Fitting an antibody to a bacterial SmpA/OmlA lipoprotein

The surface this antibody covered was a patch of short helices and loops on a bacterial SmpA/OmlA domain-containing lipoprotein. It began with a lysine-bearing loop, ran through a polar stretch containing glutamates, a glutamine and threonines, and ended on a helix carrying a methionine and acidic side chains.

Target sequence: MKRLLMALPLVFIVGCSGFATKTEGTKIKKESVLQIEPGTTTRQMIIDEFGEPSSVKTENGTEKMTYIFKEKKTPSYLGGLVENETRSKEETKTLEVTISDDVVRTFRFKSAEE

Starting antibody Fv: VH: QVQLQESGPGLVKPSETLSLTCTVSGFPFKHKIIHWVRQAPGKGLEWLGVISNSGDSNYNTPFTSRLTISVDTSKNQFSLKLSSVTAADTAVYYCARMLFSYLDHWGQGTLVTVSS VL: EIVLTQSPDFQSVTPKEKVTITCRASQSVGKSLHWYQQKPDQSPKLLIKHASKLESGIPSRFSGSGSGTDFTLTINSLEAEDAATYYCQQNDDGYLTFGQGTKLEIK

Predicted structure:
Amino acid sequence: MKRLLMALPLVFIVGCSGFATKTEGTKIKKESVLQIEPGTTTRQMIIDEFGEPSSVKTENGTEKMTYIFKEKKTPSYLGGLVENETRSKEETKTLEVTISDDVVRTFRFKSAEE
Amino acid sequence: QVQLQESGPGLVKPSETLSLTCTVSGFPFKHKIIHWVRQAPGKGLEWLGVISNSGDSNYNTPFTSRLTISVDTSKNQFSLKLSSVTAADTAVYYCARMLFSYLDHWGQGTLVTVSS
Amino acid sequence: EIVLTQSPDFQSVTPKEKVTITCRASQSVGKSLHWYQQKPDQSPKLLIKHASKLESGIPSRFSGSGSGTDFTLTINSLEAEDAATYYCQQNDDGYLTFGQGTKLEIK
Repeated sequence: MKRLLMALPLVFIVGCSGFATKTEGTKIKKESVLQIEPGTTTRQMIIDEFGEPSSVKTENGTEKMTYIFKEKKTPSYLGGLVENETRSKEETKTLEVTISDDVVRTFRFKSAEE
Repeated sequence: QVQLQESGPGLVKPSETLSLTCTVSGFPFKHKIIHWVRQAPGKGLEWLGVISNSGDSNYNTPFTSRLTISVDTSKNQFSLKLSSVTAADTAVYYCARMLFSYLDHWGQGTLVTVSS
Repeated sequence: EIVLTQSPDFQSVTPKEKVTITCRASQSVGKSLHWYQQKPDQSPKLLIKHASKLESGIPSRFSGSGSGTDFTLTINSLEAEDAATYYCQQNDDGYLTFGQGTKLEIK
């Protein structure tokens, strides 16, 4: 095995050396969403599993709880010393749960990237 | 009222097959996920495997060659078979219901002794 | 496989004192870490779910904290009936592991 001495500048690492990750909200696990059963899953079960909702709207005894999780990944270089904000990517995951009589009636889960 | 009850023979001879049944009732959820956990006398909890009422299953790695977990959905019965038993398989065997990622209801357990 | 290591294995504690039990995961489990109490000759009972959410019917002297790899179960003002073995548990996509247990005795 030969030691390769770089008499030239360091071989540039393709792309970035990693990501600076910034998150907002509580992570929403897809496997937990798949266990939600309208008509059976209770409001308390949703709170216990997903935590405090990002927002709650109540209208005529129907409650809409919204969970938003955002994850922003910013390319970083030189072991994290430099970040490229213009190439950052943000993923938003949203879980909306409609509740009446303390029971889930409907839910919707979506992911969006910008 | 969610209930789980283990049943089976209390004594099994070495090299034979241990066979247990977990009968469940009172589950409001259509999707049932049942785990088997055992505890040797004076020892900790050891996870054996899981099955859903759709028949999807997973086993703890050391048991993959000896363990079969199955379900009879018409009877709400979940079965465990462990072949080629030794004294090391002497334990209290539990079935438990999983909700999301935790075991919120446990059966009372049944002691199985492996002895000549 | 995610290994859970509890500390201590055994603890003898005076009534009314605060008890702290730790659980360390070999990989991050986020908040998906759950605690069980097992009294002598009984089935395990769920105490705390998602690291910090107290199960219904569990006394408020029990609490949990942590995220990622380091978790703590706390009993404020220990009662005699709290003499038990305590287990942490994680679920990795249907593959469960338990900590080795912490046996708690009352002096």

Antibody residues carry the prefix H: for the heavy chain or L: for the light chain, and are numbered sequentially along each. Residues without a prefix belong to the target. Every structure and outcome here was predicted by computer, and none was checked by experiment. Each trial was built on and compared with the reference, meaning the best design up to that point.

Trial 1. The bottom line on H:p.Leu99Phe was improved predicted binding. In CDR-H3, the leucine had only grazed Gln35 and Met45, whereas the phenylalanine settled against Met45. Aromatic rings pair well with methionine, and the larger side chain probably closed a gap. Contacts also appeared elsewhere: H:Ser101 hydrogen-bonded to Glu49, and L:Asp93 reached Lys29 and the backbone of Lys30. This variant became the reference.

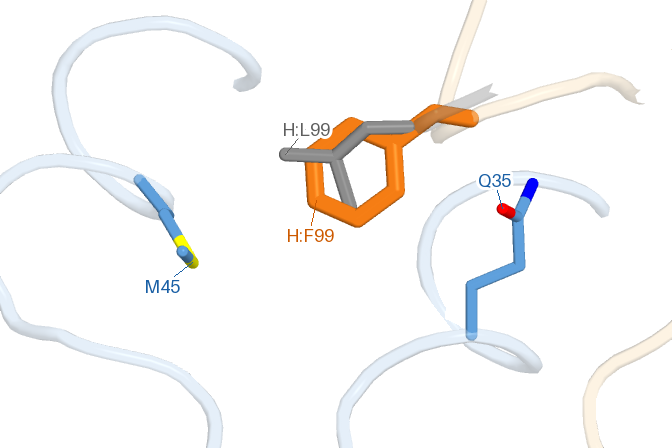
H:p.Leu99Phe beside Gln35 and Met45, with the old side chain in gray, the new one in orange and target residues in blue. The close-ups each come from a single predicted structure, whose polar contacts are dashed; the discussion ignores those that don't recur across predictions.

Trial 2. Following H:p.Phe100His, the antibody was predicted to bind far less tightly. This CDR-H3 phenylalanine had rested against Ser32, Gln35 and Glu49, with a backbone hydrogen bond to Gln35. With histidine, the antibody could not be placed reliably. Although those neighbors are polar, they seemed to suit a broad nonpolar ring better than a smaller polar one. The reference stayed.

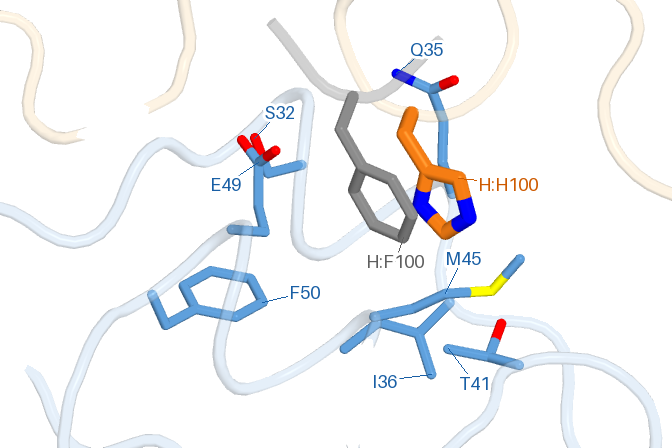
H:p.Phe100His among Ser32, Gln35, Ile36, Met45 and Glu49.

Trial 3. With L:p.Gly30Asp and L:p.Asn91Leu engineered in, the target had a tighter predicted partner. The CDR-L1 glycine had made no lasting contact, but aspartate lay against Thr26 and hydrogen-bonded to the Lys27 backbone. In CDR-L3, leucine kept the backbone bond to Lys29 and added packing against Glu31. L:Asp93 gained a backbone bond to Glu31, while some contacts lapsed, including the bond from L:Ser32 to Lys29. Either replacement could have supplied the benefit, and both were carried forward.

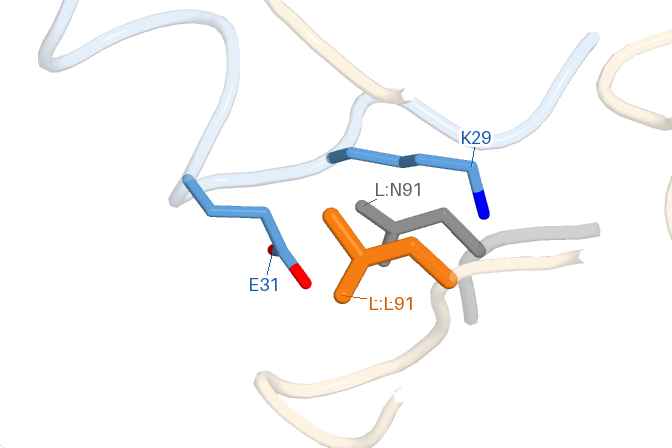
L:p.Asn91Leu next to Lys29 and Glu31.

Trial 4. For the variant with H:p.Met98Asn, H:p.Ser101His and L:p.Lys53Glu, predicted affinity declined sharply. The two CDR-H3 residues had made only glancing contacts, but L:Lys53 in CDR-L2 had formed a salt bridge with Asp48. No dependable pose emerged. Glutamate may have repelled Asp48, or histidine may have crowded the space near Ser32 and Glu49. None of the replacements was kept.

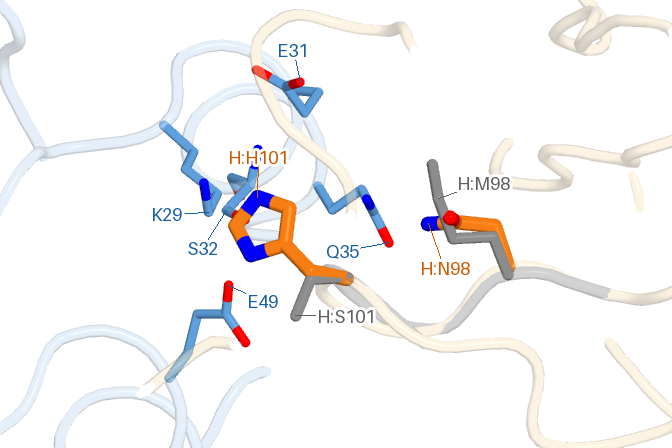
H:p.Ser101His and H:p.Met98Asn laid onto the earlier design's pose, with Lys29, Glu31, Ser32, Gln35 and Glu49.

Trial 5. The net result of H:p.His31Lys, H:p.Met98Ser and L:p.Gly94Ser was poorer predicted binding. In CDR-H1, lysine kept the backbone bond to Glu37 but lost histidine's packing and additional hydrogen bond there. H:Ser98 skimmed Gln35 as methionine had, and L:Ser94 in CDR-L3 preserved the backbone bond to Glu31. L:Asp92 now sat near the similarly charged Glu31. The cost could not be assigned to any one replacement, and the reference stood.

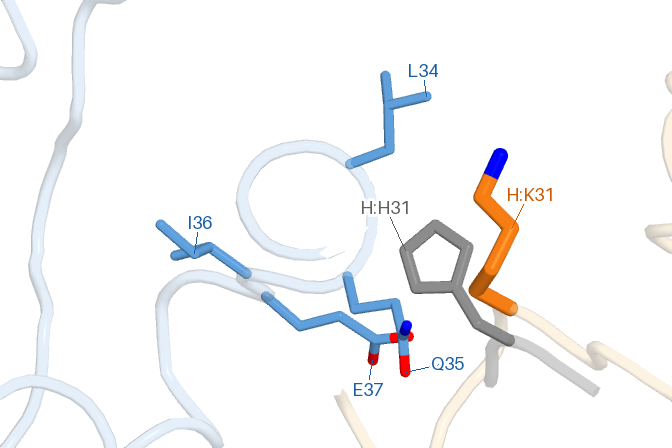
H:p.His31Lys alongside Leu34, Gln35, Ile36 and Glu37.

Trial 6. After L:p.Asp92Ala, the antibody was expected to hold the target much less tightly. The CDR-L3 aspartate had formed salt bridges with Lys27 and Lys29, while alanine merely brushed Lys29 and Glu31. Because this replacement came alone, it was good evidence that the lysine loop favored an acidic partner here. The aspartate was retained.

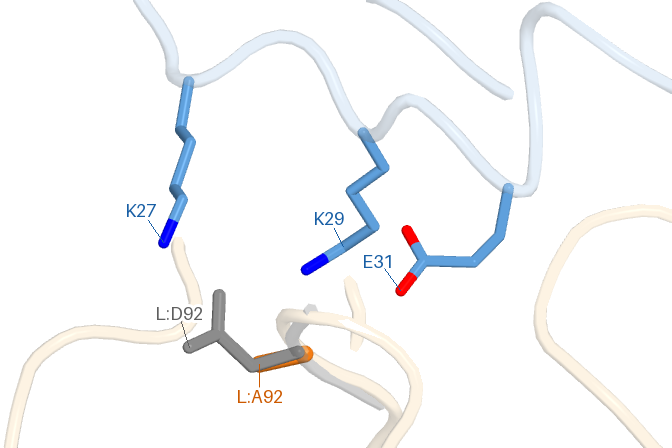
L:p.Asp92Ala with Lys27, Lys29 and Glu31.

Trial 7. Once H:p.His31Lys, H:p.Met98Leu and L:p.Gly94Asn were built in, the antibody was modelled as a tighter partner. H:Lys31 again kept only the backbone bond to Glu37, H:Leu98 scarcely reached Gln35, and L:Asn94 maintained the backbone bond to Glu31. H:Phe29 gained packing against Thr41, but L:Leu91 lost its packing against Glu31, and L:Asp92 drew near that acid. These contacts did not readily explain the gain. Since trial 5 shared the lysine, the difference between the two lay at H:98, L:94 or both. All three replacements entered the reference.

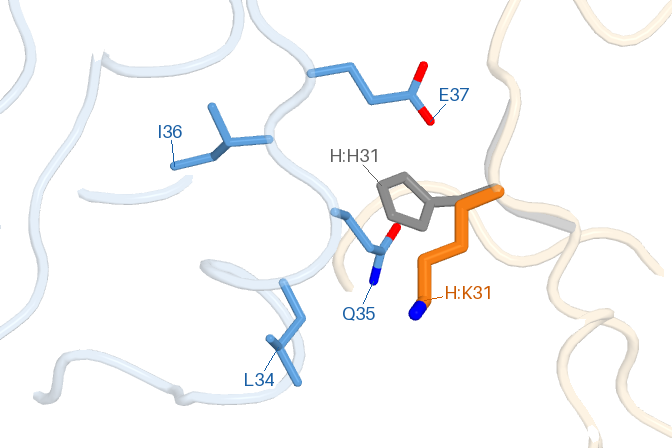
H:p.His31Lys and the target stretch from Leu34 to Glu37.

Trial 8. For the combination of H:p.Phe99Tyr, H:p.Ser101His and L:p.His50Arg, computed affinity fell steeply. Previously, H:Phe99 had leaned on Met45, H:Ser101 had bonded to Glu49, and L:His50 in CDR-L2 had fitted against Asp48 and Glu49 while bonding to the Asp48 backbone. The variant's placement was too uncertain to read. Arginine might seem suited to this acidic helix, but all three replacements added bulk where room may have been scarce. The reference was unchanged.

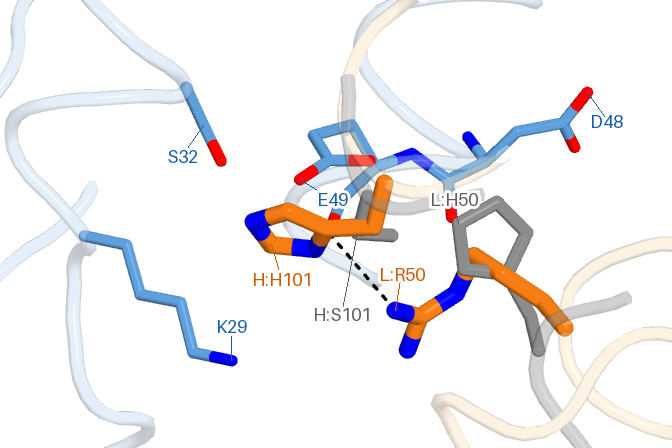
L:p.His50Arg and H:p.Ser101His near Lys29, Ser32, Asp48 and Glu49.

Trial 9. The bottom line on H:p.Lys30Tyr, L:p.Asp92Gln and L:p.Asn94Tyr was weaker predicted binding. Glutamine traded the Lys27 salt bridge for a hydrogen bond and packing, and L:Asp93 took over the bridge. L:Tyr94 added packing against Glu31. In CDR-H1, H:Tyr30 hydrogen-bonded to Glu37 in place of the old backbone bond, and H:Phe29 came away from Glu37, Thr40 and Thr41. That lost packing may have outweighed the new contacts, and the variant was dropped.

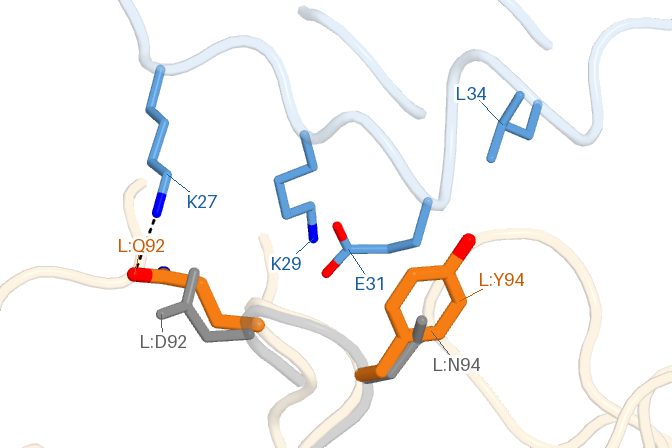
L:p.Asp92Gln and L:p.Asn94Tyr with Lys27, Lys29, Glu31 and Leu34.

Trial 10. Following H:p.Leu98Met, H:p.Phe99Leu and L:p.Asn94Gly, all returns to starting residues, the antibody was predicted to bind far more loosely. Little changed at H:98, but H:Leu99 lost the Met45 packing and L:Gly94 lost the backbone bond to Glu31. H:Ser101 also released Glu49, and L:Asp30 left Thr26 and Lys27. Trial 1 suggested that removing the phenylalanine accounted for part of the decline. The reference remained.

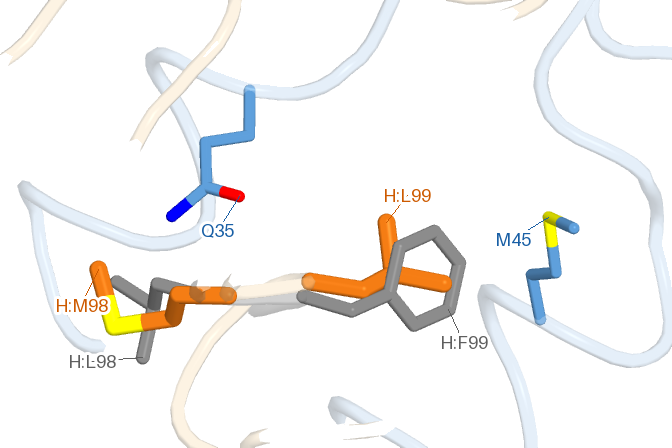
H:p.Phe99Leu and H:p.Leu98Met beside Gln35 and Met45.

Trial 11. With H:p.Lys31Val, H:p.Ser101Tyr and L:p.Ser32Phe introduced, the target had a much looser predicted partner. H:Lys31 had bonded to Glu37 through its backbone, while H:Ser101 and the CDR-L1 residue L:Ser32 had hydrogen-bonded to Glu49 and Lys29, respectively. No convincing bound arrangement was found. Large rings in place of small serines plausibly broke those bonds and crowded the interface. Nothing was carried forward.

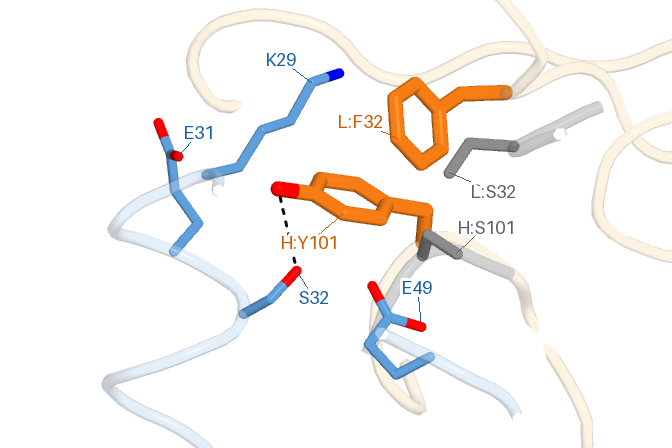
H:p.Ser101Tyr and L:p.Ser32Phe near Lys29, Glu31, Ser32 and Glu49.

Trial 12. For the H:p.Ser101Arg, L:p.Ser32Gln and L:p.Asp92Arg variant, modelled affinity dropped heavily. The same two hydrogen-bonding serines were enlarged, and the aspartate that had bridged to Lys27 became positive. Without a trustworthy pose, the new contacts were unknown, but crowding and repulsion from the lysine loop were both reasonable explanations. The reference stayed in place.

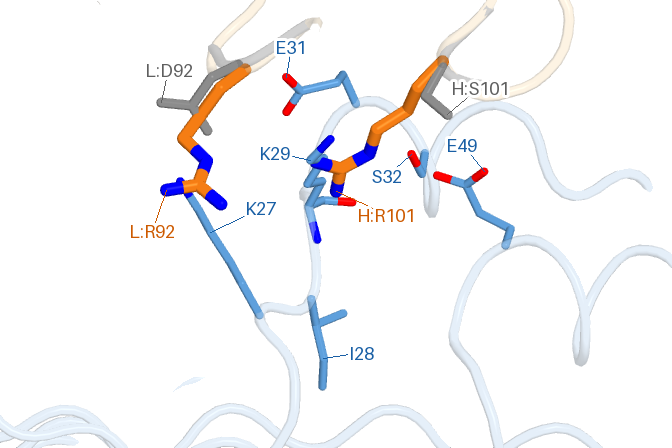
H:p.Ser101Arg and L:p.Asp92Arg laid onto the earlier design's pose, with Lys27, Lys29, Glu31, Ser32 and Glu49.

Trial 13. The upshot of H:p.Phe99Tyr and L:p.Asn94Ser was much poorer predicted binding. Tyrosine still lay against Met45, but serine lost the backbone bond to Glu31. H:Phe29 slipped off Thr41, and L:Asp30 lost its bond to the Lys27 backbone. The added hydroxyl on the ring may have been hard to accommodate, although L:Ser94 had also featured in the decline of trial 5. Neither replacement was isolated, and neither was kept.

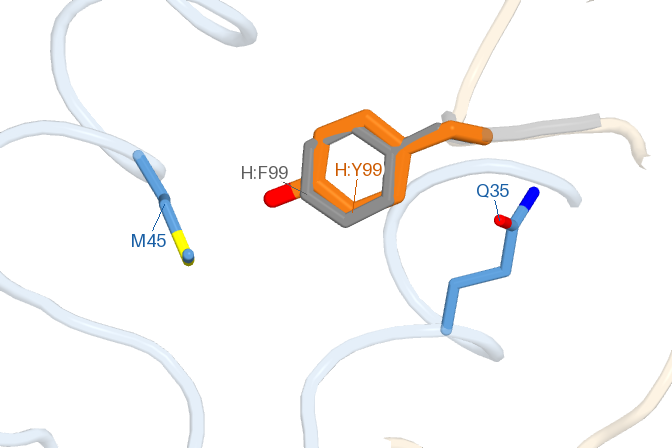
H:p.Phe99Tyr next to Gln35 and Met45.

Trial 14. After H:p.Phe29Ser and H:p.Phe99Leu, the antibody was expected to bind far less tightly. The CDR-H1 phenylalanine had spanned Glu37, Thr40, Thr41 and Met45, whereas serine hardly reached Glu37. H:Leu99 again gave up Met45, and the bonds from H:Lys31 to Glu37 and from L:Asp30 to Lys27 disappeared. Taking both rings away from the methionine probably dismantled a shared nonpolar cluster. The reference held.

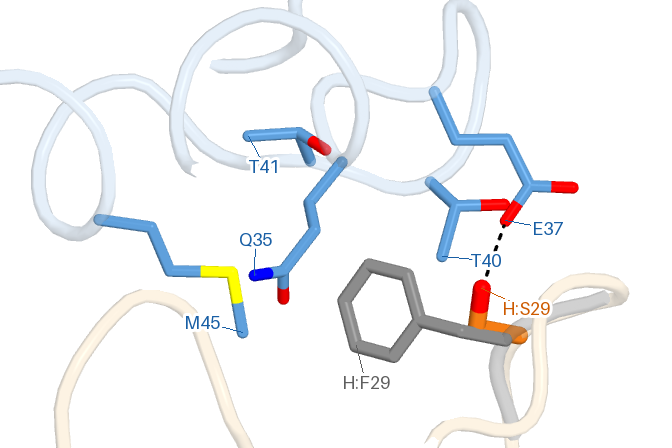
H:p.Phe29Ser among Gln35, Glu37, Thr40, Thr41 and Met45.

Trial 15. Engineering in H:p.Phe99Asp and H:p.Phe100Ser gave the target a far weaker predicted partner. Between them, the rings had covered Ser32, Gln35, Met45 and Glu49, and without them no well-defined complex emerged. Short polar side chains presumably could not fill that space, and aspartate brought negative charge toward an already acidic helix. Both phenylalanines were retained.

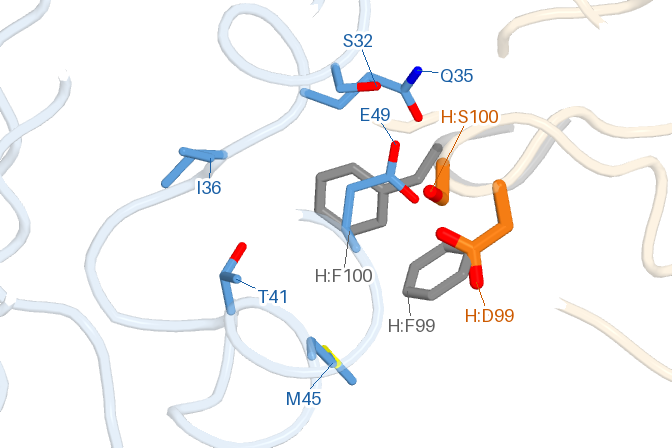
H:p.Phe100Ser and H:p.Phe99Asp laid onto the earlier design's pose, with Ser32, Gln35, Met45 and Glu49.

Trial 16. For the L:p.Asp92Tyr and L:p.Asn94Asp variant, predicted affinity declined. Tyrosine rested against Lys27 but could not form the salt bridge. L:Asp94 lost the backbone bond to Glu31 and placed a like charge beside it. L:Asp93 also lost its bond to Glu31, H:Ser101 its bond to Glu49, and L:Asp30 its packing against Thr26. In effect, an acid had moved away from a lysine while staying near a glutamate, probably a poor trade. The variant was set aside.

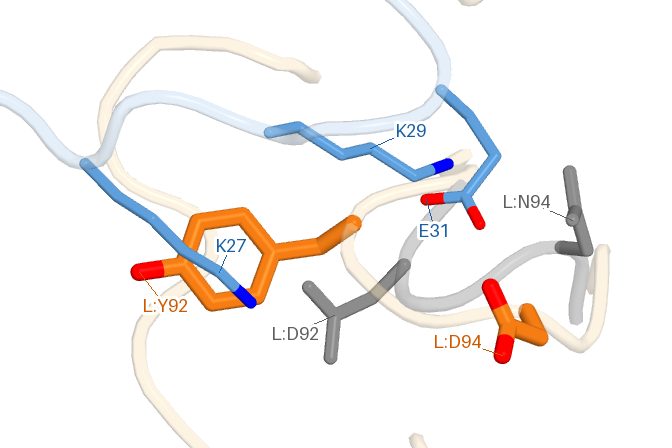
L:p.Asp92Tyr and L:p.Asn94Asp with Lys27, Lys29 and Glu31.

Trial 17. The bottom line on H:p.Phe99Thr and H:p.Phe100Ile was far poorer predicted binding. The rings had supplied packing from Ser32 and Gln35 across to Met45 and Glu49, and the variant could not be positioned with any certainty. Isoleucine is nonpolar but, like threonine, branches near the backbone and lacks a flat face, so shape and reach probably mattered. The reference was kept.

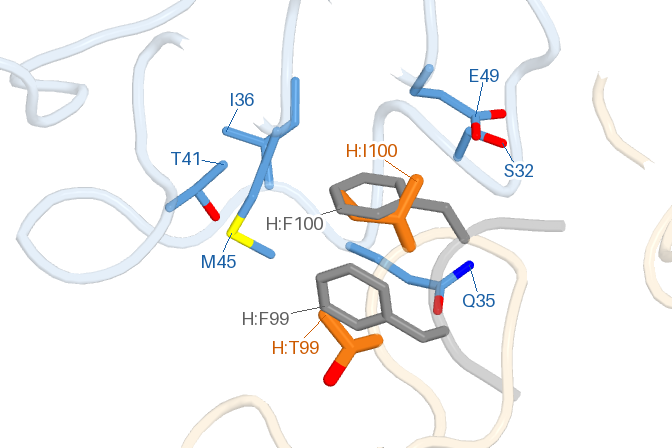
H:p.Phe100Ile and H:p.Phe99Thr among Ser32, Gln35, Ile36, Thr41, Met45 and Glu49.

The best design overall came from trial 7, and its predicted binding was far better than that of the starting antibody, with a confidently modelled interface. It carried H:p.His31Lys, H:p.Met98Leu, H:p.Leu99Phe, L:p.Gly30Asp, L:p.Asn91Leu and L:p.Gly94Asn.

Final sequence: VH: QVQLQESGPGLVKPSETLSLTCTVSGFPFKKKIIHWVRQAPGKGLEWLGVISNSGDSNYNTPFTSRLTISVDTSKNQFSLKLSSVTAADTAVYYCARLFFSYLDHWGQGTLVTVSS VL: EIVLTQSPDFQSVTPKEKVTITCRASQSVDKSLHWYQQKPDQSPKLLIKHASKLESGIPSRFSGSGSGTDFTLTINSLEAEDAATYYCQQLDDNYLTFGQGTKLEIK

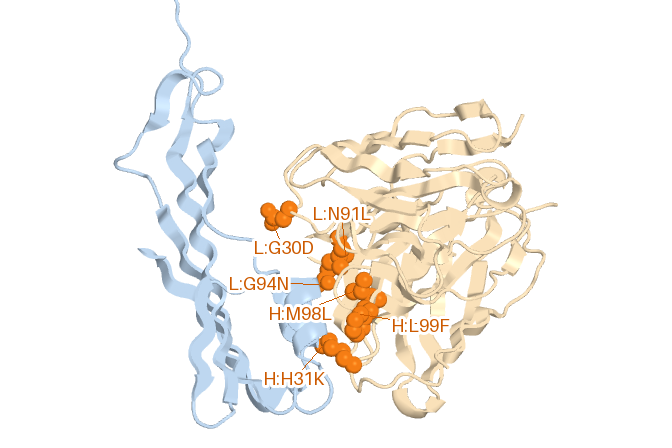
The whole final complex, with the target in pale blue, the antibody in pale orange and side chains that differ from the start as orange spheres.

For this target, the predictions favored phenylalanines at the center of the interface: H:29 and H:99 against Met45, and H:100 across Ser32, Gln35 and Glu49. Single replacements supported the choices at H:99 and H:100, while the case for H:29 rested on its contacts and a combined trial.

Around that center, they favored matched charges and hydrogen bonds. Aspartates at L:92 and L:30 faced the lysine loop, with the clearest evidence at L:92, and L:Lys53 and L:His50 faced the acidic helix. Backbone bonds ran from H:30 and H:31 to Glu37, from L:91 to Lys29, and from L:93 and L:94 to Glu31. Leucines at H:98 and L:91, lysine at H:31 and asparagine at L:94 were favored only as members of groups.

The predictions argued against shrinking the central rings, making them polar or removing the acid at L:92. More tentatively, since these replacements came with others, they argued against adding acids opposite Glu31 or Asp48, and against putting bulky side chains in place of the serines at H:101 and L:32.